User: What surface of the target does this antibody cover?

Expert: The target is the late competence development protein ComFB from Thiomicrospira, possibly just one domain of it. The antibody Fv covers an exposed loop and parts of the neighboring helices. The structures and binding effects discussed here are inferred by computation, not observed.

User: These are the sequences, numbered consecutively along each chain rather than by an antibody scheme.

Target: MAFDAIQNYYEKLVFDEIVQHYWTHELSEDELEDIACIALNTMSPRYIRHHVDLCFFMSQEERNRMVDEVKIAVAFAYKKVFS

Starting Fv: VH: EVQLVESGGGLIQPGGSLRLSCAASGLTVSSASMSWVRQAPGKGLEWVSVINSGGRIAYADSVKGRFTISRDNSKNTLYLQMNSLRAEDTAVYYCARTSRPRASWGQGTLVTVSS VL: DIQMTQSPSSLSASVGDRVTITCQASQDVVFLLNWYQQKPGKAPKLLIYDADNLQTGVPSRFSGSGSGTDFTFTISSLQPEDIATYYCQQNFDKQHTFGQGTRLEIK

Folding the sequences together gives this model.
Amino acid sequence: MAFDAIQNYYEKLVFDEIVQHYWTHELSEDELEDIACIALNTMSPRYIRHHVDLCFFMSQEERNRMVDEVKIAVAFAYKKVFS
Amino acid sequence: EVQLVESGGGLIQPGGSLRLSCAASGLTVSSASMSWVRQAPGKGLEWVSVINSGGRIAYADSVKGRFTISRDNSKNTLYLQMNSLRAEDTAVYYCARTSRPRASWGQGTLVTVSS
Amino acid sequence: DIQMTQSPSSLSASVGDRVTITCQASQDVVFLLNWYQQKPGKAPKLLIYDADNLQTGVPSRFSGSGSGTDFTFTISSLQPEDIATYYCQQNFDKQHTFGQGTRLEIK
């Protein structure tokens, strides 16, 4: 499909953060989806063509800043869902 | 009311094995993230192992390869199989649900590893 | 592993004193940091979750603050029943590690 390679890069970062750091936090499927949505909706999307934009358009420093932003956004979303 | 009751502790020689049990009521073990936490006499708390609702498991480096966490959902019971025991494994072992805000702890069971 | 370092290891204070205990994480845990109270012969009791949220039934003299790597636990006016050992615990990663504990005694 022509558009299968287009994605919001924050989706990958948010899902990775949840899978790696929150799997011990008794999260239902609904809670996982709520956390992901809340986190994604607090950030401006960063659409990429998967391989091209990573190679040409983002520095390592920019990617690191996005990871830090995601860590904070997911933690806030987690706190919102359980408040 | 959540209740967690540990059993199976005792005196064992180094190199021996024990299996601890944690019988649960008021929660369903298969739907929770359940942990073992230990405390050596006069010392602080040390996380040992966790199993989540999906069966994903992690261990502290100090016990990896020697201890095995498991559960029996039909008995609503959590287990810790401890092999190749050492003197430094001497502790009170707590069964716990430490996820916020549903923290629940058992009373602990003492394991003494001594010649 | 994320290591948690508490200060001080022990302290003595008088009834009515303000007591402060600190906890430092070796890595950023955002605000996923909890405080437990443990009395001799008893299981730990959760007091504060997610840095600053008071657990139900816990007296308001207990509070927590901080984010990132540096956290503070405070008893605003020490009571005799607050004699215990206090632990911080991070639950940011899978290895829900504890600090070494702070023993609190009454002068």

What does light F92->Y do?

Expert: This mutant is predicted to bind more tightly and becomes the current lead. In CDR-L3, phenylalanine rests against target H21 and K71. Tyrosine keeps both contacts and adds a hydrogen bond to target E17, as its hydroxyl allows. That bond may contribute, though the backbone of light D28 also gains one to target K71.

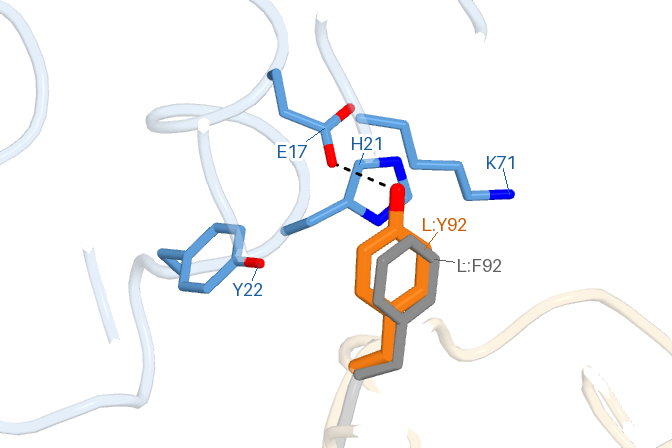
Light F92->Y beside target E17, H21, Y22 and K71, with the old side chain gray, the new one orange and the target blue. In every panel, a dashed line is a polar contact in that particular model; only those that persist from model to model count as bonds in the text.

User: What about heavy I57->T with light Y92->I?

Expert: The pair ranks lower than the current lead and is dropped. Heavy 57, in CDR-H2, only grazes target W23 with either side chain. Light I92 keeps target K71 but loses E17 and H21. Replacing a long, flat ring with a short, branched group is the likelier cause, although the mutations come together.

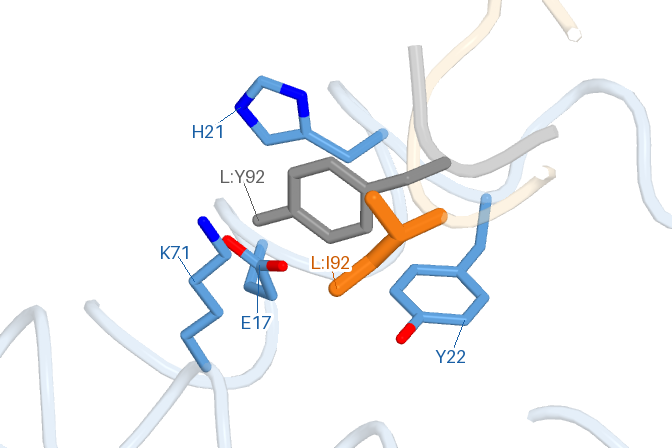
Light Y92->I with target E17, H21, Y22 and K71.

User: And light D50->N?

Expert: The prediction is essentially level, so aspartate stays. This CDR-L2 residue has a backbone hydrogen bond to target K79, whereas asparagine only brushes Y78 and K79. Neither that bond nor the negative charge appears essential.

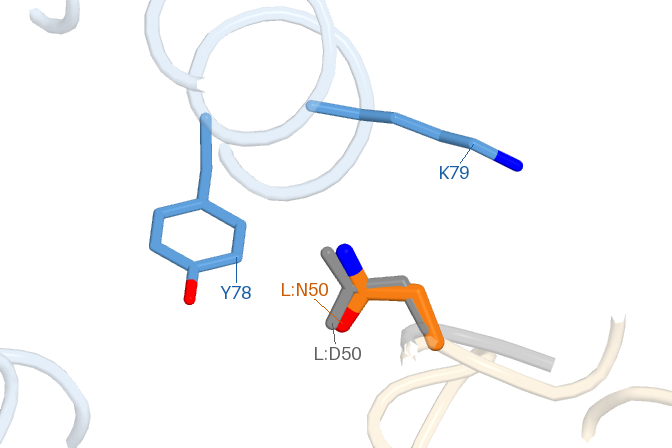
Light D50->N near target Y78 and K79.

User: How does heavy S33->Y fare?

Expert: It is expected to be a much weaker binder and is discarded. In CDR-H1, serine hydrogen-bonds to the backbone of target T24. Tyrosine still touches T24 and E26 but loses that bond, and heavy V50 loses contact with T24. The large ring probably disturbs the fit around the loop, despite new bonds from heavy R100 to target H25 and Y78.

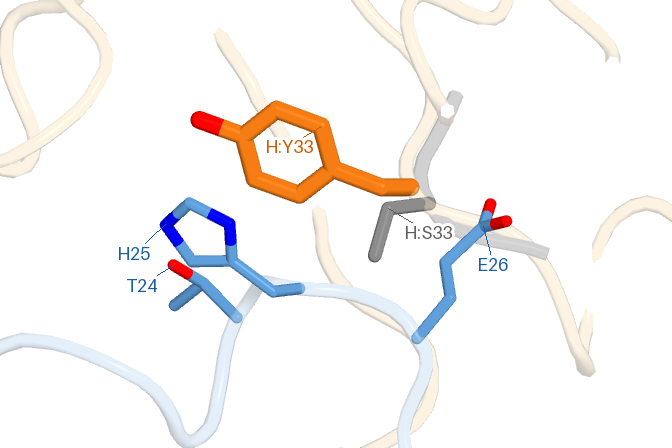
Heavy S33->Y against target T24, H25 and E26.

User: What happens with heavy S33->T and light F31->V?

Expert: This mutant comes out ahead in the prediction, and both mutations enter the current lead. Threonine, still small and carrying a hydroxyl, preserves serine's contacts. In CDR-L1, valine gives up phenylalanine's contact with target A75 but keeps K79. Light D50 now lies against target Y78 and light N53 bonds to K79, while several contacts with K71 disappear. The light chain may settle differently, but neither mutation can be credited alone.

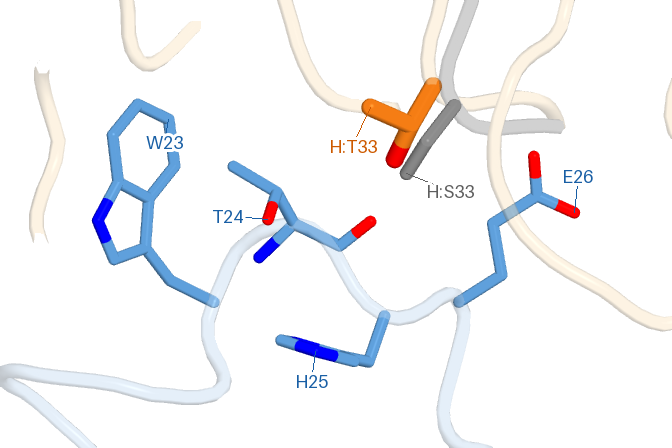
Heavy S33->T with target W23, T24, H25 and E26.

User: How about heavy I57->T with light N53->S?

Expert: It ranks about the same, and neither mutation is kept. Heavy 57 remains at the fringe of target W23. In CDR-L2, the shorter serine loses asparagine's hydrogen bond to target K79, while light V30 regains contact with K71.

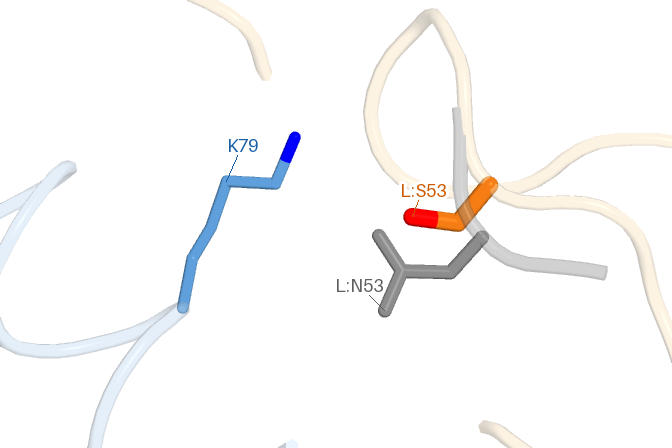
Light N53->S near target K79.

User: What does light V30->T change?

Expert: Predicted binding hardly moves, so valine remains. This CDR-L1 position trades contact with target A75 for K71. Threonine resembles valine in shape, and its added polarity seems tolerated.

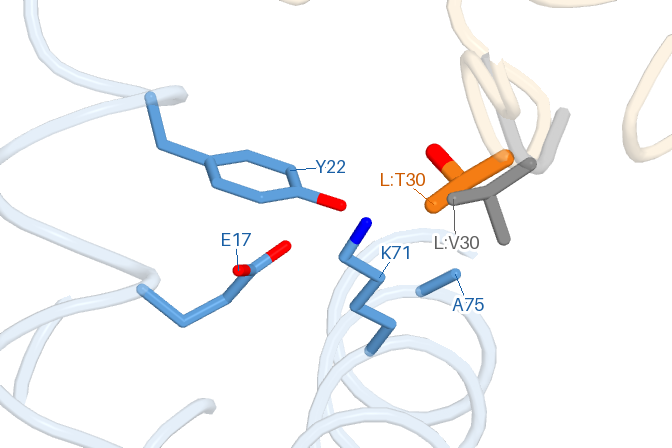
Light V30->T among target E17, Y22, K71 and A75.

User: And light N53->S by itself?

Expert: It ties with the current lead by the score and is not adopted. The hydrogen bond to target K79 again disappears as light V30 picks up K71. That bond looks dispensable, perhaps because water competes well for a flexible lysine.

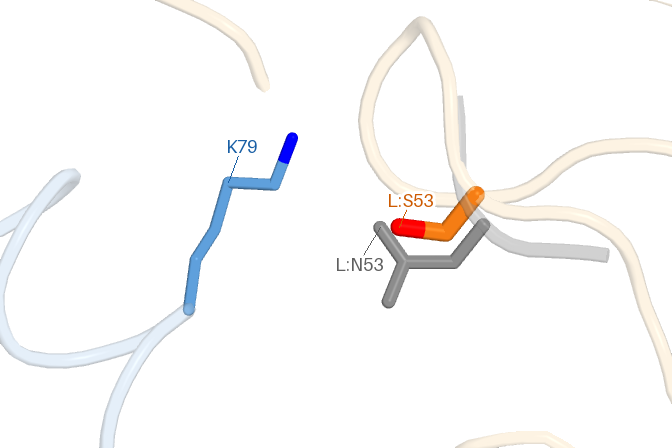
Light N53->S alongside target K79.

User: What about light Y92->F?

Expert: The reversal ranks roughly level, and tyrosine stays. Phenylalanine loses target E17 and H21 and rests on K71. Light V30 gains contacts with target I72 and F76, and light V31 with F76, which may compensate. Tyrosine's earlier advantage therefore seems to depend on the surrounding residues.

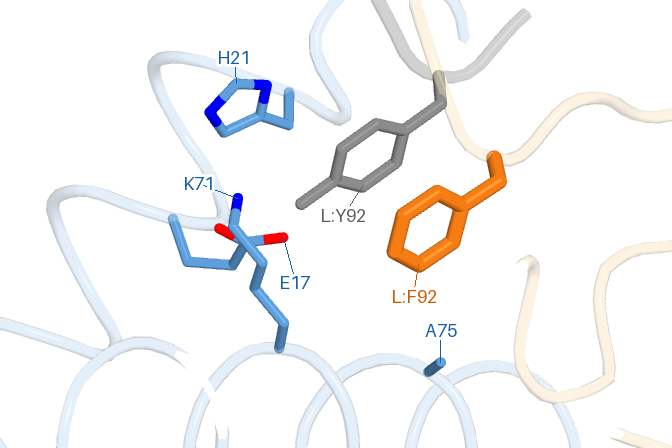
Light Y92->F with target E17, H21, K71 and A75.

User: How does heavy P101->D do?

Expert: It is superior by the score and joins the current lead. Neither residue at this CDR-H3 position touches the target consistently. Next to it, however, heavy S99 gains a hydrogen bond to the backbone of target H25, and heavy R100 settles against H25. The effect is presumably indirect: removing proline's rigid ring, or adding a negative charge between two arginines, could reshape the binder's loop.

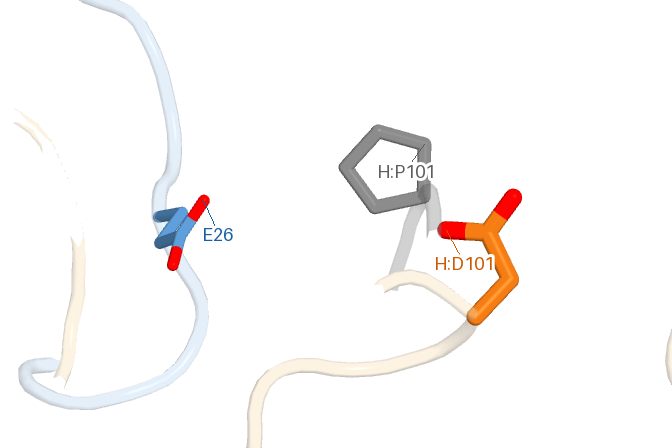
Heavy P101->D with target E26.

User: What about heavy R56->N plus heavy R97->S?

Expert: Expected binding is about unchanged, and both arginines stay. In CDR-H2, asparagine keeps contact with target W23 but loses the bond to the V19 backbone. In CDR-H3, serine gives up the salt bridge to target E26. Heavy R100 shifts its bonding to target H25 and reaches L27, but the contacts do not clearly explain why these losses cost so little.

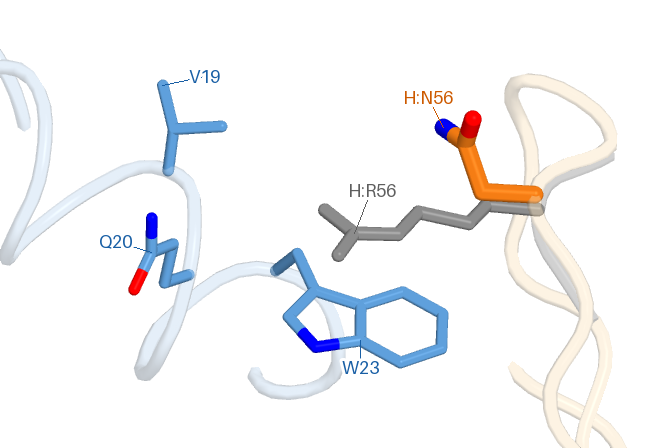
Heavy R56->N near target V19, Q20 and W23.

User: And heavy S31->V with light N53->Q?

Expert: This mutant comes out even in the prediction and is set aside. In CDR-H1, valine just reaches target E26, where serine has no lasting contact. Glutamine loses the bond to target K79. Bonds to the backbone of target T24 and H25 also vanish, so these are apparently not all required.

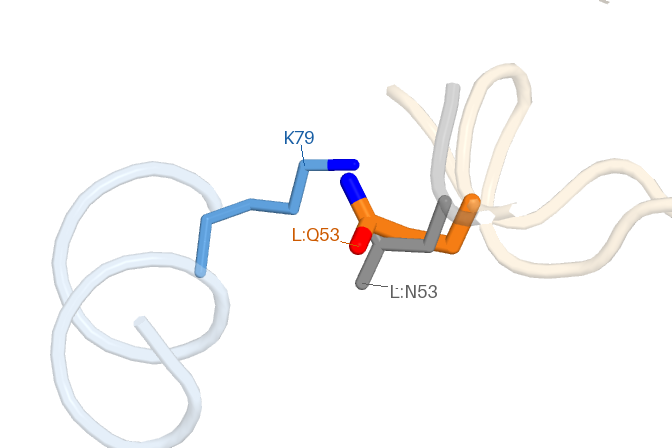
Light N53->Q beside target K79.

User: What happens with light D50->Y and light Y92->H?

Expert: The mutant is predicted to bind far more weakly, so the current lead stands. Light Y50 keeps a hydrogen bond to target Y78 and presses against K79, but loses its backbone bond to K79. Light H92 still bonds to target E17 yet leaves H21. Light L32 and H96 lose their contacts with target H25 and T24, respectively. Extra bulk at light 50 may displace the light chain, though the smaller ring at 92 could share the blame.

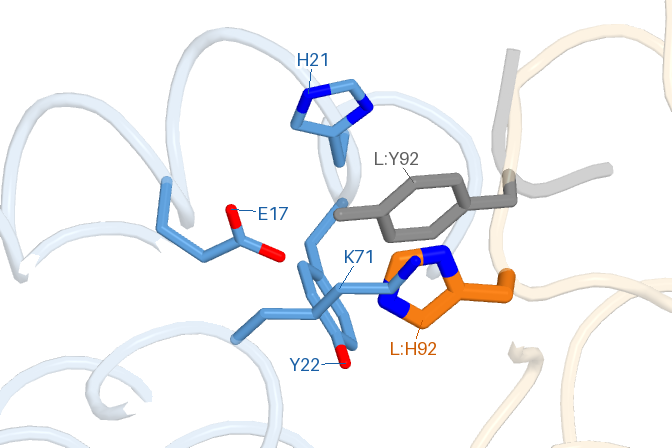
Light Y92->H with target E17, H21, Y22 and K71.

User: How about heavy T33->Q with heavy S99->L?

Expert: It is inferior by the score, and both mutations are dropped. Glutamine keeps threonine's contacts, while leucine, lacking a hydroxyl, loses the bond to the target H25 backbone. Heavy S53 gains bonds to target E26, but heavy V50 loses W23 and T24, and heavy R56 loses its V19 bond. The two larger side chains may push the loop away from CDR-H2; their separate effects are unknown.

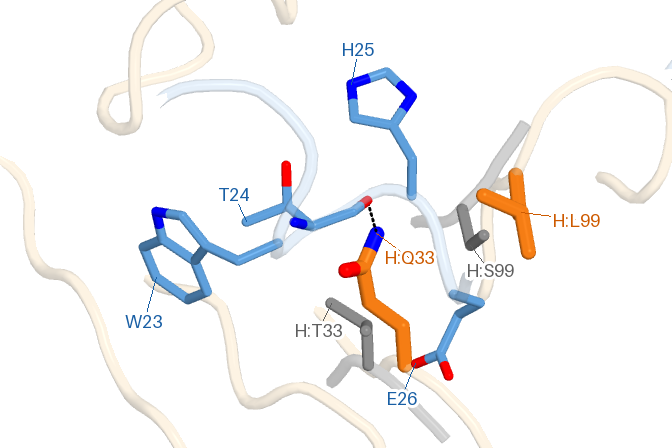
Heavy T33->Q and heavy S99->L around target W23, T24, H25 and E26.

User: And heavy I57->M?

Expert: It ranks neither higher nor lower to any real degree, so isoleucine stays. Methionine, like isoleucine and threonine, only skims target W23, which suggests this position contributes little.

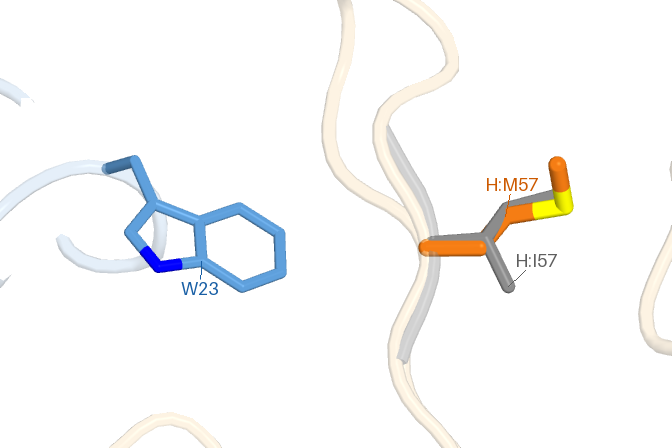
Heavy I57->M near target W23.

User: Which design ranks highest overall?

Expert: The one carrying heavy S33->T and P101->D with light F31->V and F92->Y. It is predicted to bind far more tightly than the starting Fv, and its interface is modelled with confidence.

Final Fv: VH: EVQLVESGGGLIQPGGSLRLSCAASGLTVSSATMSWVRQAPGKGLEWVSVINSGGRIAYADSVKGRFTISRDNSKNTLYLQMNSLRAEDTAVYYCARTSRDRASWGQGTLVTVSS VL: DIQMTQSPSSLSASVGDRVTITCQASQDVVVLLNWYQQKPGKAPKLLIYDADNLQTGVPSRFSGSGSGTDFTFTISSLQPEDIATYYCQQNYDKQHTFGQGTRLEIK

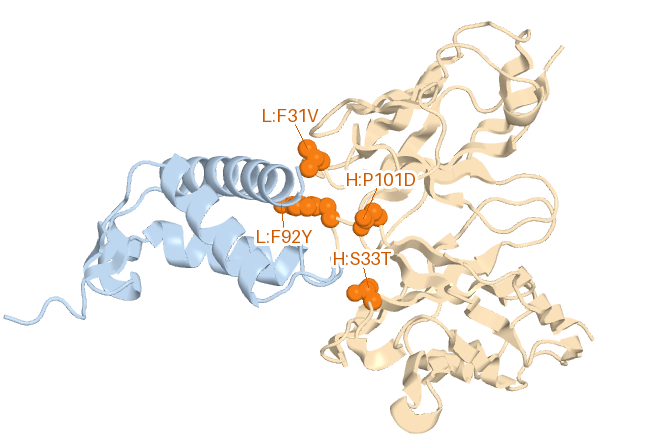
The whole final complex, with the target pale blue, the binder pale orange and the side chains that differ from the start as orange spheres.

User: What does this target want from a binder?

Expert: The predictions favor a close fit around the target loop from W23 to E26. Heavy V50, N52, R56 and A58 surround W23. Small hydroxyl-bearing residues at heavy 33 and 99 bond to the loop's backbone, helped at 99 by aspartate in place of proline at heavy 101. Heavy R100 covers target H25, Y78 and F82, while heavy R97 and R102 pair with E26, although R97 appears replaceable.

On the helices, the predictions favor tyrosine or phenylalanine at light 92, compact aliphatic side chains at light 30 to 32, and aspartate or asparagine at light 50. Light D52 forms a salt bridge with target K79. Heavy 57 and light 53 tolerate the substitutions tried.

The clearest thing to avoid is a bulky ring at heavy 33. Larger residues at heavy 33 and 99 together, tyrosine at light 50, and isoleucine or histidine at light 92 are also suspect, though each appears only in a double mutant.